Biochemist: The target is the uncharacterized FAD-binding protein C1783.01 from Schizosaccharomyces pombe: YGIFAAPILDVRVLTNPGAVKRTYNLCLDISKYPLLEGKDWKIGGSFGIMPPNSDAEVLHLAHLLKIPQHELYVTKVLRTNGGRWPTIWGEDKPRCLYTSLYHIFKWCSDFISKPPTKSLIRLLAEHTLNPVEKSVLLALSDFRQDESYCRICTQSCVTLPDILEAFPSCHPPVDHLISALPQLMPRWYSISNDPSLANKRLEMAFTVQEYHSPNGQSRTGICTGFLEDLALAFLKARHDGSLANKKFTVPMFRGVQQNPFAK

The starting antibody Fv, numbered sequentially along its heavy (HC) and light (LC) chains, is: VH: EVQLVQSGAEVKKPGESLRISCKGSGYTFTSYYMHWVRQAPGQGLEWMGGISPSSGGTGYNQKFKGRVTISADKSISTAYLQWSSLKASDTAMYYCARSYDLGYEQSWFDPWGQGTLVTVSS VL: AIQLTQSPSSLSASVGDRVTITCSATQSLSYMHWYLQKPGQSPQLLIYLGSDRASGVPDRFSGSGSGTDFTLKISRVEAEDVGVYYCMQSLRYPWTFGQGTKVEIK

The two are predicted to dock like this:
């Protein structure tokens, strides 16, 4: 991919005592970032991070879909029509990809950050055996009114795994599901320093986005949760003296650099 | 050696003000948060609040908010706990404690100060 | 706030006994931290991040657990292990301690 694996050089906890929200600063090494357009980084610019789903979420989804664990990691040959799988950058030429269901769910499919679309819910209804469960899914996917969908799916922060748990007779074909799921999209962050003046180091701050599942469990946003997991592991490794044995990288790419105000 | 040295015991009357101190040595004072923990006589430990010495940011247990002020002077590596008006119920041992902060769920106290006994009686 | 409940509240043990102290939380946690307050002293760190021993803590002390139930064990108690043991959580402010477990050595 055209995504750069930026090493983490430093993490600082910015969370004040007593704070309800958690905040961190990351320092990334961009010294080896390819200069595709010959332009330097600029203060006030942005960059994108490609967050993966957590392994726990991928394994949970595989369990709900009844995918045997050995089958999840089997390398398969996929022929693409371009653009979508397993890339987000709109490649327009068909090619063969060597990948697994794990890699697709880990890096390519967004099944957590948003409620399932009505069209995805309709696909689920079409593969639901229990008539009561099917009728509920059909009602949620009804394009003629939004009240049930908004109340149940949107306002309650329902995810695809939540629906699969609630509707155990729902057995969608995995190939159809993958085709219907949205792609994981990058998350955008502001550069808080001038990397051209700071020896090609990029600094950013992030606040962890928390929300609650329908059963009241705390959940984090995909990207800020991913970044926090890296930050926690880095801080622990530095404390334990094991940093040299571990690799901490953020998958990132240069965003559109803003026109400076005084230019 | 990392040490936290607190000011000496205090005997006060209700309504009086008091500021106690905690001086850190053997480490970079601004790199770690400082906290205050209360232990009433014969009782357990209660977190009162803490401060980031580098930013000056503070946070308080709601039980003590408005009753105490936490501050720090980074030029002398010292944290403070202050009351504007003491009550008899403020009689307790007060500890400062430095935290290791490795992020979410990954914080603990090491070391602790020796404690400052505050006695408030008429 | 997250409440931590220790069991037992007190115990008496002989040198060489195995001692087990439990800490139950009202909310799921990944890590528990443990402190020992010896008579007349300030608390001192014993176990952090669930199972890591602080510098100078003998290997007879061990911590374990996850979710809502955590355990501190002393495999062979020594006379110097007398004091009050406290668990602590740092998941949510306010940070809270257990009520303490008093350990006496006879």
């Amino acid at each position: 991919y055209g995504i750069f694996a930026a090493p983490i050089l430093d993490v600082r906890v910015l969370t004040n005592p007593g704070a309800v929200k958690r905040t961190y600063n990351l320092c990334l090494d961009i010294s080896k970032y390819p200069l595709l357009e010959g332009k330097d980084w600029k203060i006030g610019g942005s960059f994108g991070i490609m967050p993966p789903n957590s392994d726990a979420e991928v394994l949970h989804l595989a369990h709900l879909l009844k995918i045997p664990q050995h089958e999840l990691y089997v390398t398969k040959v996929l022929r693409t029509n371009g653009g979508r799988w397993p890339t987000i950058w709109g490649e327009d030429k068909p090619r063969c990809l060597y990948t697994s269901l794990y890699h697709i769910f880990k890096w390519c499919s967004d099944f957590i950050s948003k409620p399932p679309t009505k069209s995805l819910i309709r696909l689920l209804a079409e593969h639901t055996l229990n008539p009561v469960e099917k009728s509920v899914l059909l009602a949620l996917s009804d394009f003629r009114q939004d009240e049930s969908y908004c109340r149940i799916c949107t306002q309650s922060c329902v995810t695809l795994p939540d629906i699969l748990e609630a509707f155990p007779s729902c057995h969608p074909p995995v190939d159809h599901l993958i085709s219907a799921l949205p792609q994981l999209m990058p998350r955008w962050y502001s550069i808080s320093n001038d990397p051209s003046l700071a020896n090609k180091r990029l600094e950013m701050a992030f606040t962890v986005q928390e929300y609650h599942s329908p059963n009241g469990q705390s959940r984090t946003g995909i990207c800020t949760g991913f970044l926090e997991d890296l930050a926690l592991a880095f801080l622990k490794a530095r404390h334990d003296g094991s940093l040299a044995n571990k690799k901490f990288t953020v998958p990132m790419f240069r965003g559109v650099q803003q026109n400076p105000f005084a230019k | 050696e990392v040490q936290l040295v607190q000011s000496g015991a205090e005997v006060k009357k209700p309504g009086e003000s008091l500021r106690i101190s905690c001086k850190g040595s053997g480490y970079t004072f601004t790199s770690y948060y400082m906290h205050w923990v209360r232990q009433a006589p014969g009782q357990g430990l209660e977190w009162m609040g803490g401060i980031s010495p580098s930013s000056g940011g503070t946070g308080y247990n709601q039980k003590f908010k408005g009753r105490v002020t936490i501050s720090a002077d980074k030029s002398i590596s010292t944290a403070y706990l202050q009351w504007s008006s003491l009550k008899a119920s403020d009689t307790a041992m007060y500890y400062c404690a430095r935290s290791y902060d490795l992020g979410y769920e990954q914080s603990w106290f090491d070391p602790w100060g020796q404690g400052t006994l505050v006695t408030v009686s008429s | 706030a997250i409440q931590l409940t220790q069991s037992p509240s007190s115990l008496s043990a002989s040198v060489g006994d195995r001692v087990t102290i439990t800490c139950s939380a009202t909310q799921s946690l990944s890590y528990m931290h443990w402190y020992l307050q010896k008579p007349g002293q300030s608390p001192q760190l014993l176990i952090y991040l669930g199972s890591d021993r602080a510098s100078g803590v003998p290997d007879r002390f061990s911590g374990s657990g996850s979710g809502t139930d955590f355990t501190l064990k002393i495999s062979r108690v020594e006379a110097e292990d007398v004091g009050v043991y406290y668990c602590m959580q740092s998941l949510r402010y306010p940070w809270t301690f257990g009520q303490g477990t008093k350990v006496e050595i006879k």

Structural biologist: The complexes are computed models, so every binding outcome is a prediction rather than a measurement.

Biochemist: Do HC Ser55Gln, HC Gly57Gln and LC Tyr93Leu give better affinity than our reference, the starting design?

Structural biologist: No, far poorer predicted affinity. In the reference, LC Tyr93 rests against target Pro17 and Gly18, while HC Ser55 and Gly57 graze the same loop around Asn16. The mutant has no reliable placement. Losing the ring or crowding the loop with glutamines could each be responsible.

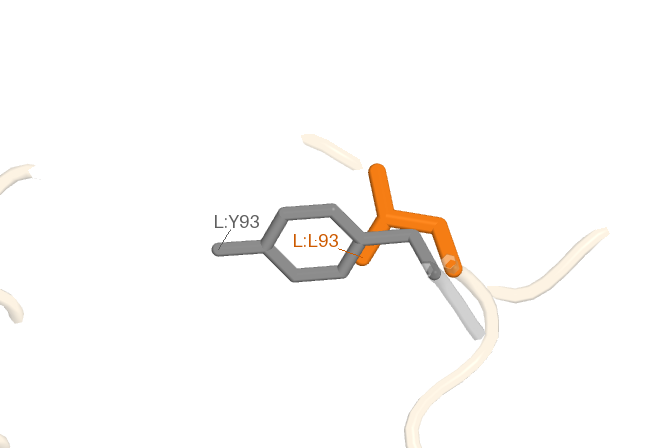
LC Tyr93Leu, with the old binder overlaid on the new pose, the old side chain gray and the new orange; target residues, blue in close-ups, are too distant to appear. Each close-up shows one of several predicted models, with close polar atoms joined by dashes; the text counts only contacts that most of the models share.

Biochemist: How would you classify binding with HC Ser31Glu, Ser54Asn and Ser107Asn: increased, decreased or unchanged?

Structural biologist: Decreased, in the prediction. None of these positions keeps contact with the target before or after. Elsewhere, HC Asp101 meets target Val13, LC Arg92 hydrogen-bonds to target Ser218, and LC Asp52 is no longer near the like-charged target Asp240. Those shifts look helpful, so the contacts don't explain the decline.

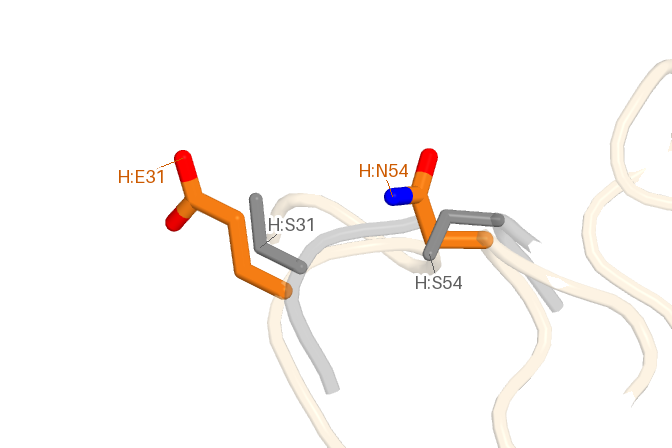
HC Ser31Glu and Ser54Asn, with no target residue near enough to draw.

Biochemist: So if I introduce HC Ser31Gly, HC Ser54Asn and LC Leu91Tyr, does binding go down?

Structural biologist: Yes, it is predicted to drop. Again, neither the old nor the new residues engage the target consistently, leaving the cause unclear. This mutant shares HC Ser54Asn with the previous one, but neither isolates it.

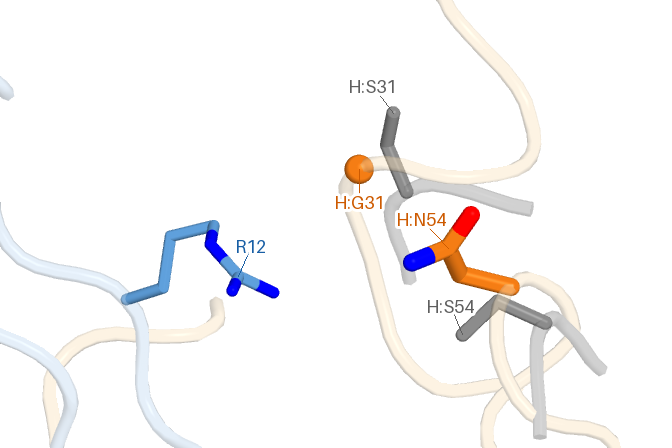
HC Ser54Asn and Ser31Gly, with target Arg12.

Biochemist: I need a binder at least as good as the reference. Does HC Tyr104Arg clear that bar?

Structural biologist: Yes, its predicted binding roughly matches, though the reference stays. Like tyrosine, this CDR-H3 arginine lies against target Arg22, Glu228 and Leu232, and its backbone hydrogen-bonds to target Tyr24. It adds a salt bridge to Glu228 but puts positive charge beside Arg22, and those effects may cancel. LC Leu49 also loses its contact with target Lys236.

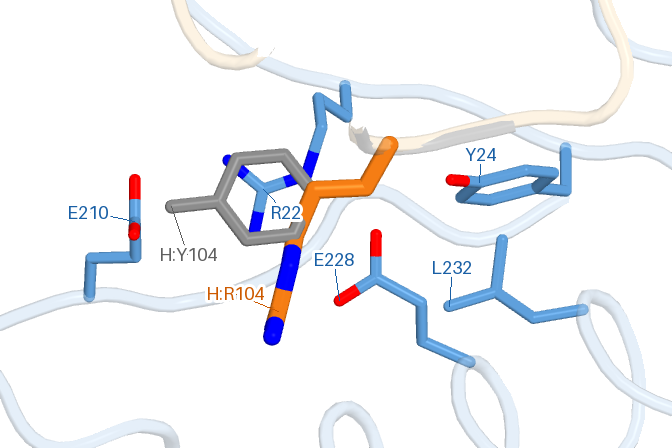
HC Tyr104Arg, with target Arg22, Tyr24, Glu210, Glu228 and Leu232.

Biochemist: If we swap in HC Tyr100His, Tyr104Arg and Ser107Asn, does the binder hold on any differently?

Structural biologist: Not really; the modelled hold is about the same, so the reference stands. At HC 100, histidine sits against target His239 as tyrosine does, suggesting that either ring can serve. HC Arg104 pairs with target Glu228 and Asp229 but still neighbours target Arg22, and HC Asn107 makes no lasting contact.

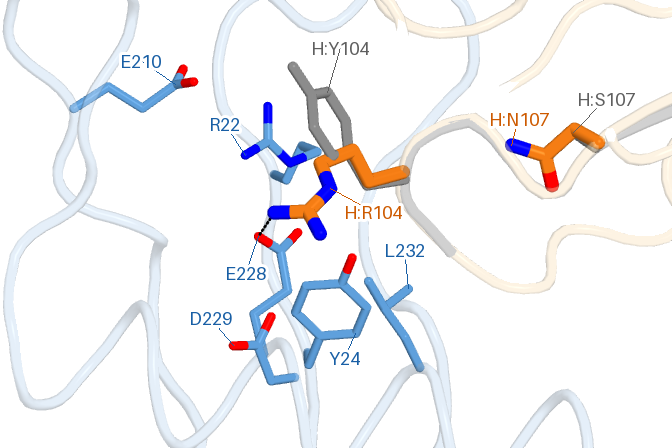
HC Tyr104Arg and Ser107Asn, with target residues including Arg22, Glu228 and Asp229.

Biochemist: Does HC Tyr104Arg with LC Leu91Tyr give better affinity than the reference has?

Structural biologist: Yes, slightly better predicted affinity, and this becomes the reference. HC Arg104 again bridges to target Glu228. In CDR-L3, where leucine has no stable contact, the longer LC Tyr91 just reaches target Arg22, Glu210 and Ser218, and LC Arg92 gains a hydrogen bond to Ser218. Since HC Tyr104Arg alone is neutral, the new tyrosine seems to tip the balance in this setting.

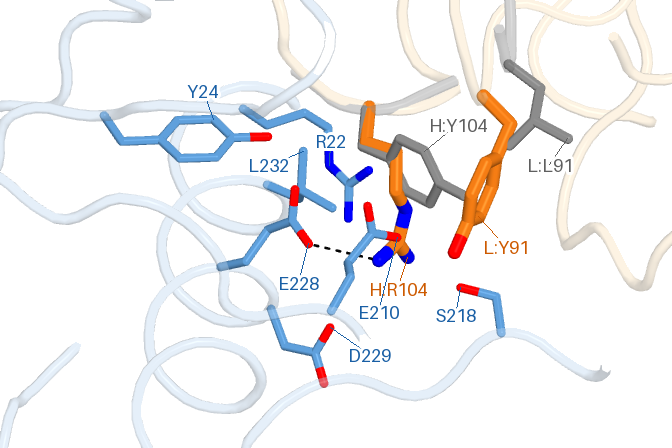
HC Tyr104Arg and LC Leu91Tyr, with target residues including Arg22, Glu210, Ser218 and Glu228.

Biochemist: Is binding increased, decreased or unchanged with HC Gly59Tyr, Gly103Leu, Gln106Val and Trp108His?

Structural biologist: Greatly decreased, by prediction, with no trustworthy pose. In the reference, HC Gly59 skims target Pro17 and Gly18, and HC Gly103 skims target Val13, Tyr24, Leu232 and Leu235, so large side chains may not fit. Valine cannot make the hydrogen bond from HC Gln106 to the backbone of target Leu232, and histidine offers target His239 less surface than HC Trp108 does. Any of these could contribute.

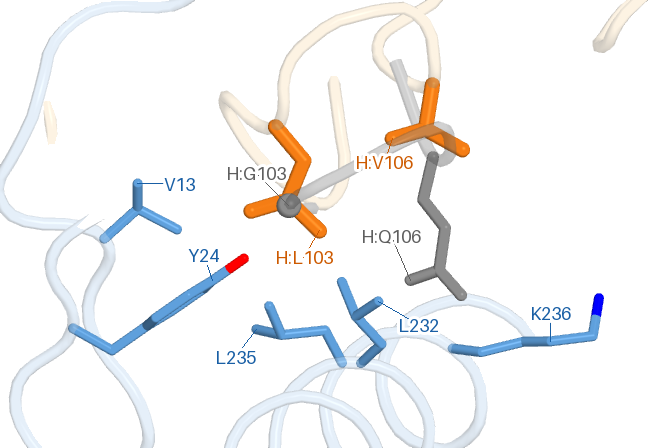
HC Gly103Leu and Gln106Val, with target Val13, Tyr24, Leu232, Leu235 and Lys236.

Biochemist: If I introduce HC Tyr33Trp, Gly59Trp, Tyr100Leu and Arg104Glu, plus LC Arg92Tyr, does binding go down?

Structural biologist: Yes, predicted binding drops steeply, and the binder's position becomes uncertain. In the reference, HC Tyr33 hydrogen-bonds to the backbone of target Thr15 and leans on target Pro17, while HC Tyr100 meets target His239. HC Arg104 and LC Arg92 form salt bridges with target Glu228 and Glu210, respectively. The tryptophans may crowd the Pro17 loop, and glutamate may repel Glu228, but the effects can't be separated.

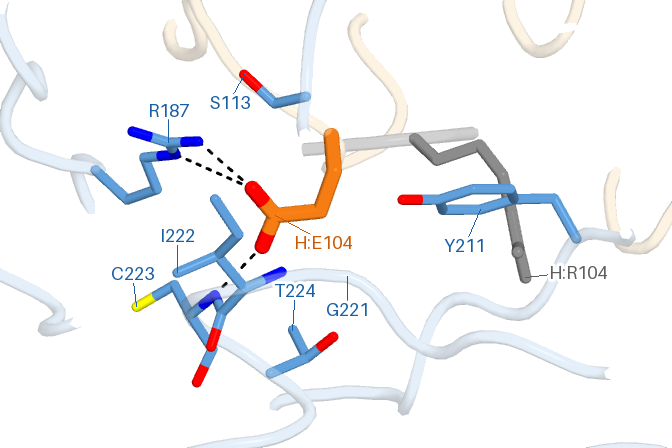
HC Arg104Glu, with the old binder overlaid on the new pose and target residues including Ser113, Arg187 and Tyr211.

Biochemist: Is a mutant with HC Ser31Glu, Ser54Asn and Ser107Asn, plus LC Gln27Arg and Arg92Gln, at least as good as the reference?

Structural biologist: Yes, it surpasses it in predicted binding and becomes the reference. The HC positions still have no sustained contact, and LC 27 brushes target Ser218 with either side chain. LC Arg92Gln gives up the salt bridge to target Glu210 and the hydrogen bond to Ser218, but removes a positive charge near target Arg22. That relief may matter with HC Arg104 also beside Arg22. The same HC replacements hurt the starting design, which points toward the LC pair, although the background differs.

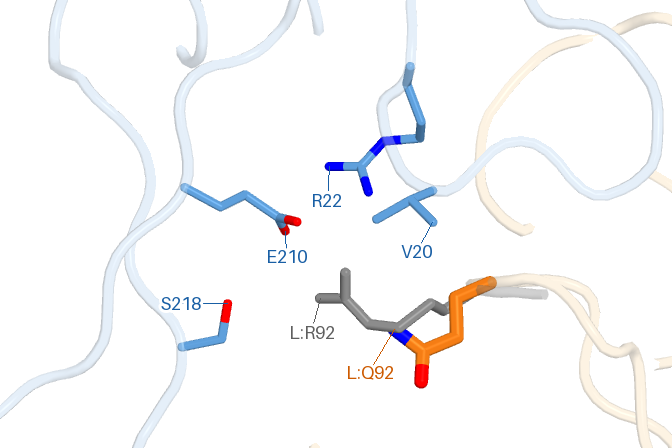
LC Arg92Gln, with target Val20, Arg22, Glu210 and Ser218.

Biochemist: If we swap in HC Tyr100Gly, HC Leu102Val and LC Tyr93Ile, does the hold change?

Structural biologist: Yes, it is predicted to lose much of its hold, and no convincing complex emerges. In the reference, HC Tyr100 and Leu102 press against target His239, with the leucine also reaching target Leu235, while LC Tyr93 covers target Pro17 and Gly18. The smaller side chains probably leave gaps at both the helix and the loop.

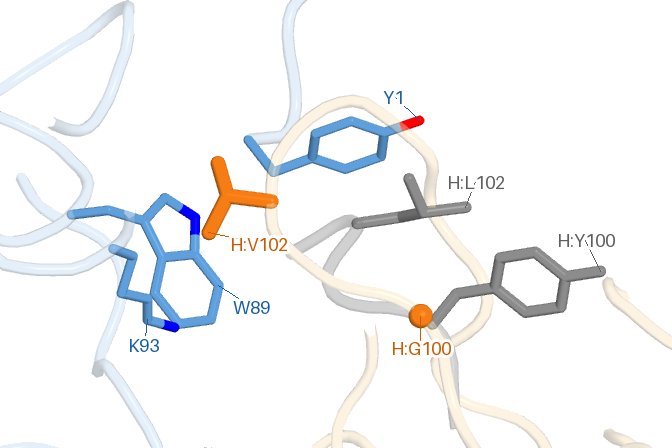
HC Leu102Val and Tyr100Gly, with the old binder overlaid on the new pose and target Tyr1, Trp89 and Lys93.

Biochemist: Do HC Asp101Asn and LC Arg27Gln improve affinity over the reference?

Structural biologist: No, computed affinity is poorer. HC 101 stays against target Val13, but LC 27 loses its light touch on target Ser218, and HC Arg104 comes away from target Leu232. There are gains too: HC Tyr33 meets target Asn16, LC Asp52 forms a salt bridge with target Lys236, and LC Tyr91 hydrogen-bonds to Ser218. Such mixed changes give no clear explanation.

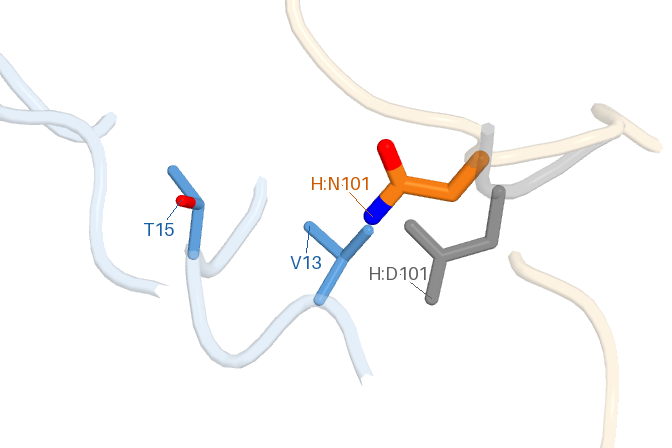
HC Asp101Asn, with target Val13 and Thr15.

Biochemist: How would you classify binding with HC Tyr100His, LC Arg27Gln and LC Ser90His?

Structural biologist: Sharply decreased in the prediction, with no dependable pose to inspect. Histidine at HC 100 preserves the target His239 contact in an earlier mutant, so suspicion falls more on the LC replacements. LC Arg27 only grazes target Ser218, and LC Ser90 has no persistent contact, though a bulky histidine there might distort CDR-L3.

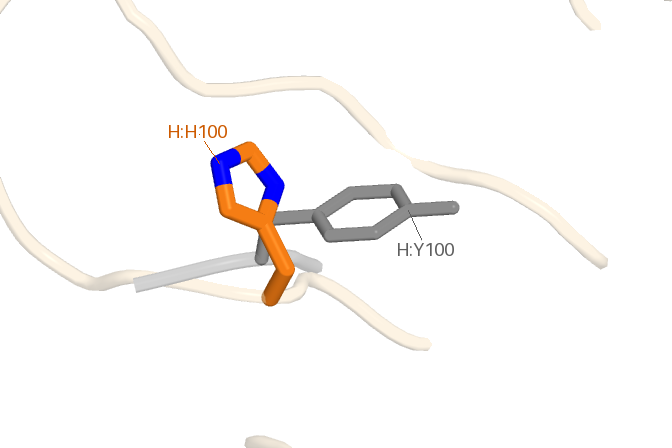
HC Tyr100His, with the old binder overlaid on the new pose and no target residue within drawing range.

Biochemist: So if I introduce HC Tyr100His with LC Ser28Tyr, does binding go down?

Structural biologist: No, it is expected to hold steady, and the reference stays. HC His100 keeps the contact with target His239, while neither residue at LC 28 settles against the target. This supports the idea that a smaller ring suffices at HC 100.

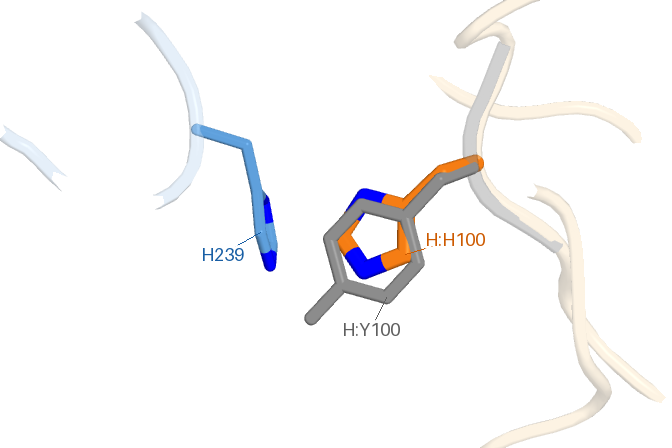
HC Tyr100His, with target His239.

Biochemist: Does a mutant with HC Ser99Ala and Asp101Asn clear the bar set by the reference?

Structural biologist: Yes, it slightly surpasses it in predicted binding and becomes the reference. HC 99 has no regular target contact either way, HC 101 loses its charge and touches the nonpolar target Val13 more lightly, and LC Tyr31 now lies against target Lys236. CDR-H3 may be settling differently. HC Asp101Asn also appears in a poorer mutant, alongside LC Arg27Gln, so it can't take the credit alone.

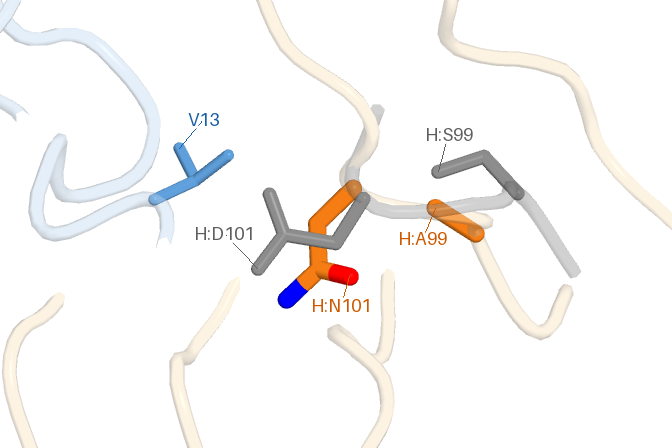
HC Asp101Asn and Ser99Ala, with target Val13.

Biochemist: Which design is best overall?

Structural biologist: This last one, which is predicted to bind far better than the start and has a confidently modelled interface. It carries HC Ser31Glu, Ser54Asn, Ser99Ala, Asp101Asn, Tyr104Arg and Ser107Asn, with LC Gln27Arg, Leu91Tyr and Arg92Gln.

Its sequence is: VH: EVQLVQSGAEVKKPGESLRISCKGSGYTFTEYYMHWVRQAPGQGLEWMGGISPNSGGTGYNQKFKGRVTISADKSISTAYLQWSSLKASDTAMYYCARAYNLGREQNWFDPWGQGTLVTVSS VL: AIQLTQSPSSLSASVGDRVTITCSATRSLSYMHWYLQKPGQSPQLLIYLGSDRASGVPDRFSGSGSGTDFTLKISRVEAEDVGVYYCMQSYQYPWTFGQGTKVEIK

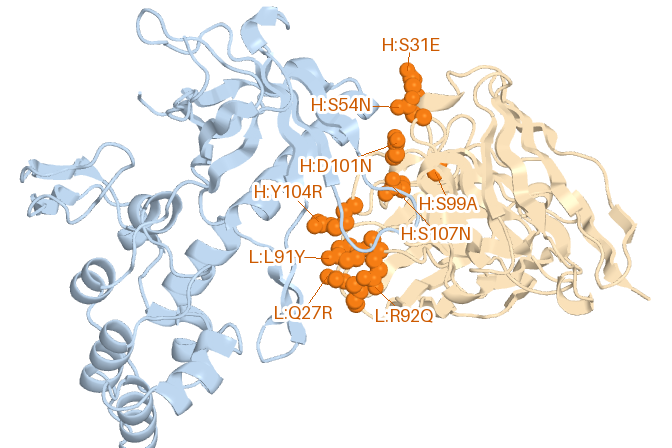
The whole final complex, with the target pale blue, the binder pale orange and side chains that differ from the start as orange spheres.

Biochemist: What does this target want from a binder?

Structural biologist: Around the target's Pro17 loop, the predictions favor rings at HC Tyr33, HC His35 and LC Tyr93, with the small HC Gly59 making a backbone hydrogen bond. Along the target helix from Leu232 to His239, they favor aromatic and nonpolar cover: tyrosine or histidine at HC 100, HC Leu102 and Trp108, and LC Tyr31, Tyr48 and Leu49. HC Gln106 adds a hydrogen bond to that helix's backbone.

Near target Arg22 and Glu228, they favor HC Arg104 together with LC Tyr91, and the best designs combine these with a neutral LC Gln92 and with LC Arg27. They disfavor combinations that shrink the main packing side chains together, put bulk on HC Gly57, Gly59 or Gly103, or include LC Ser90His, though each of those warnings rests on mutants with several replacements.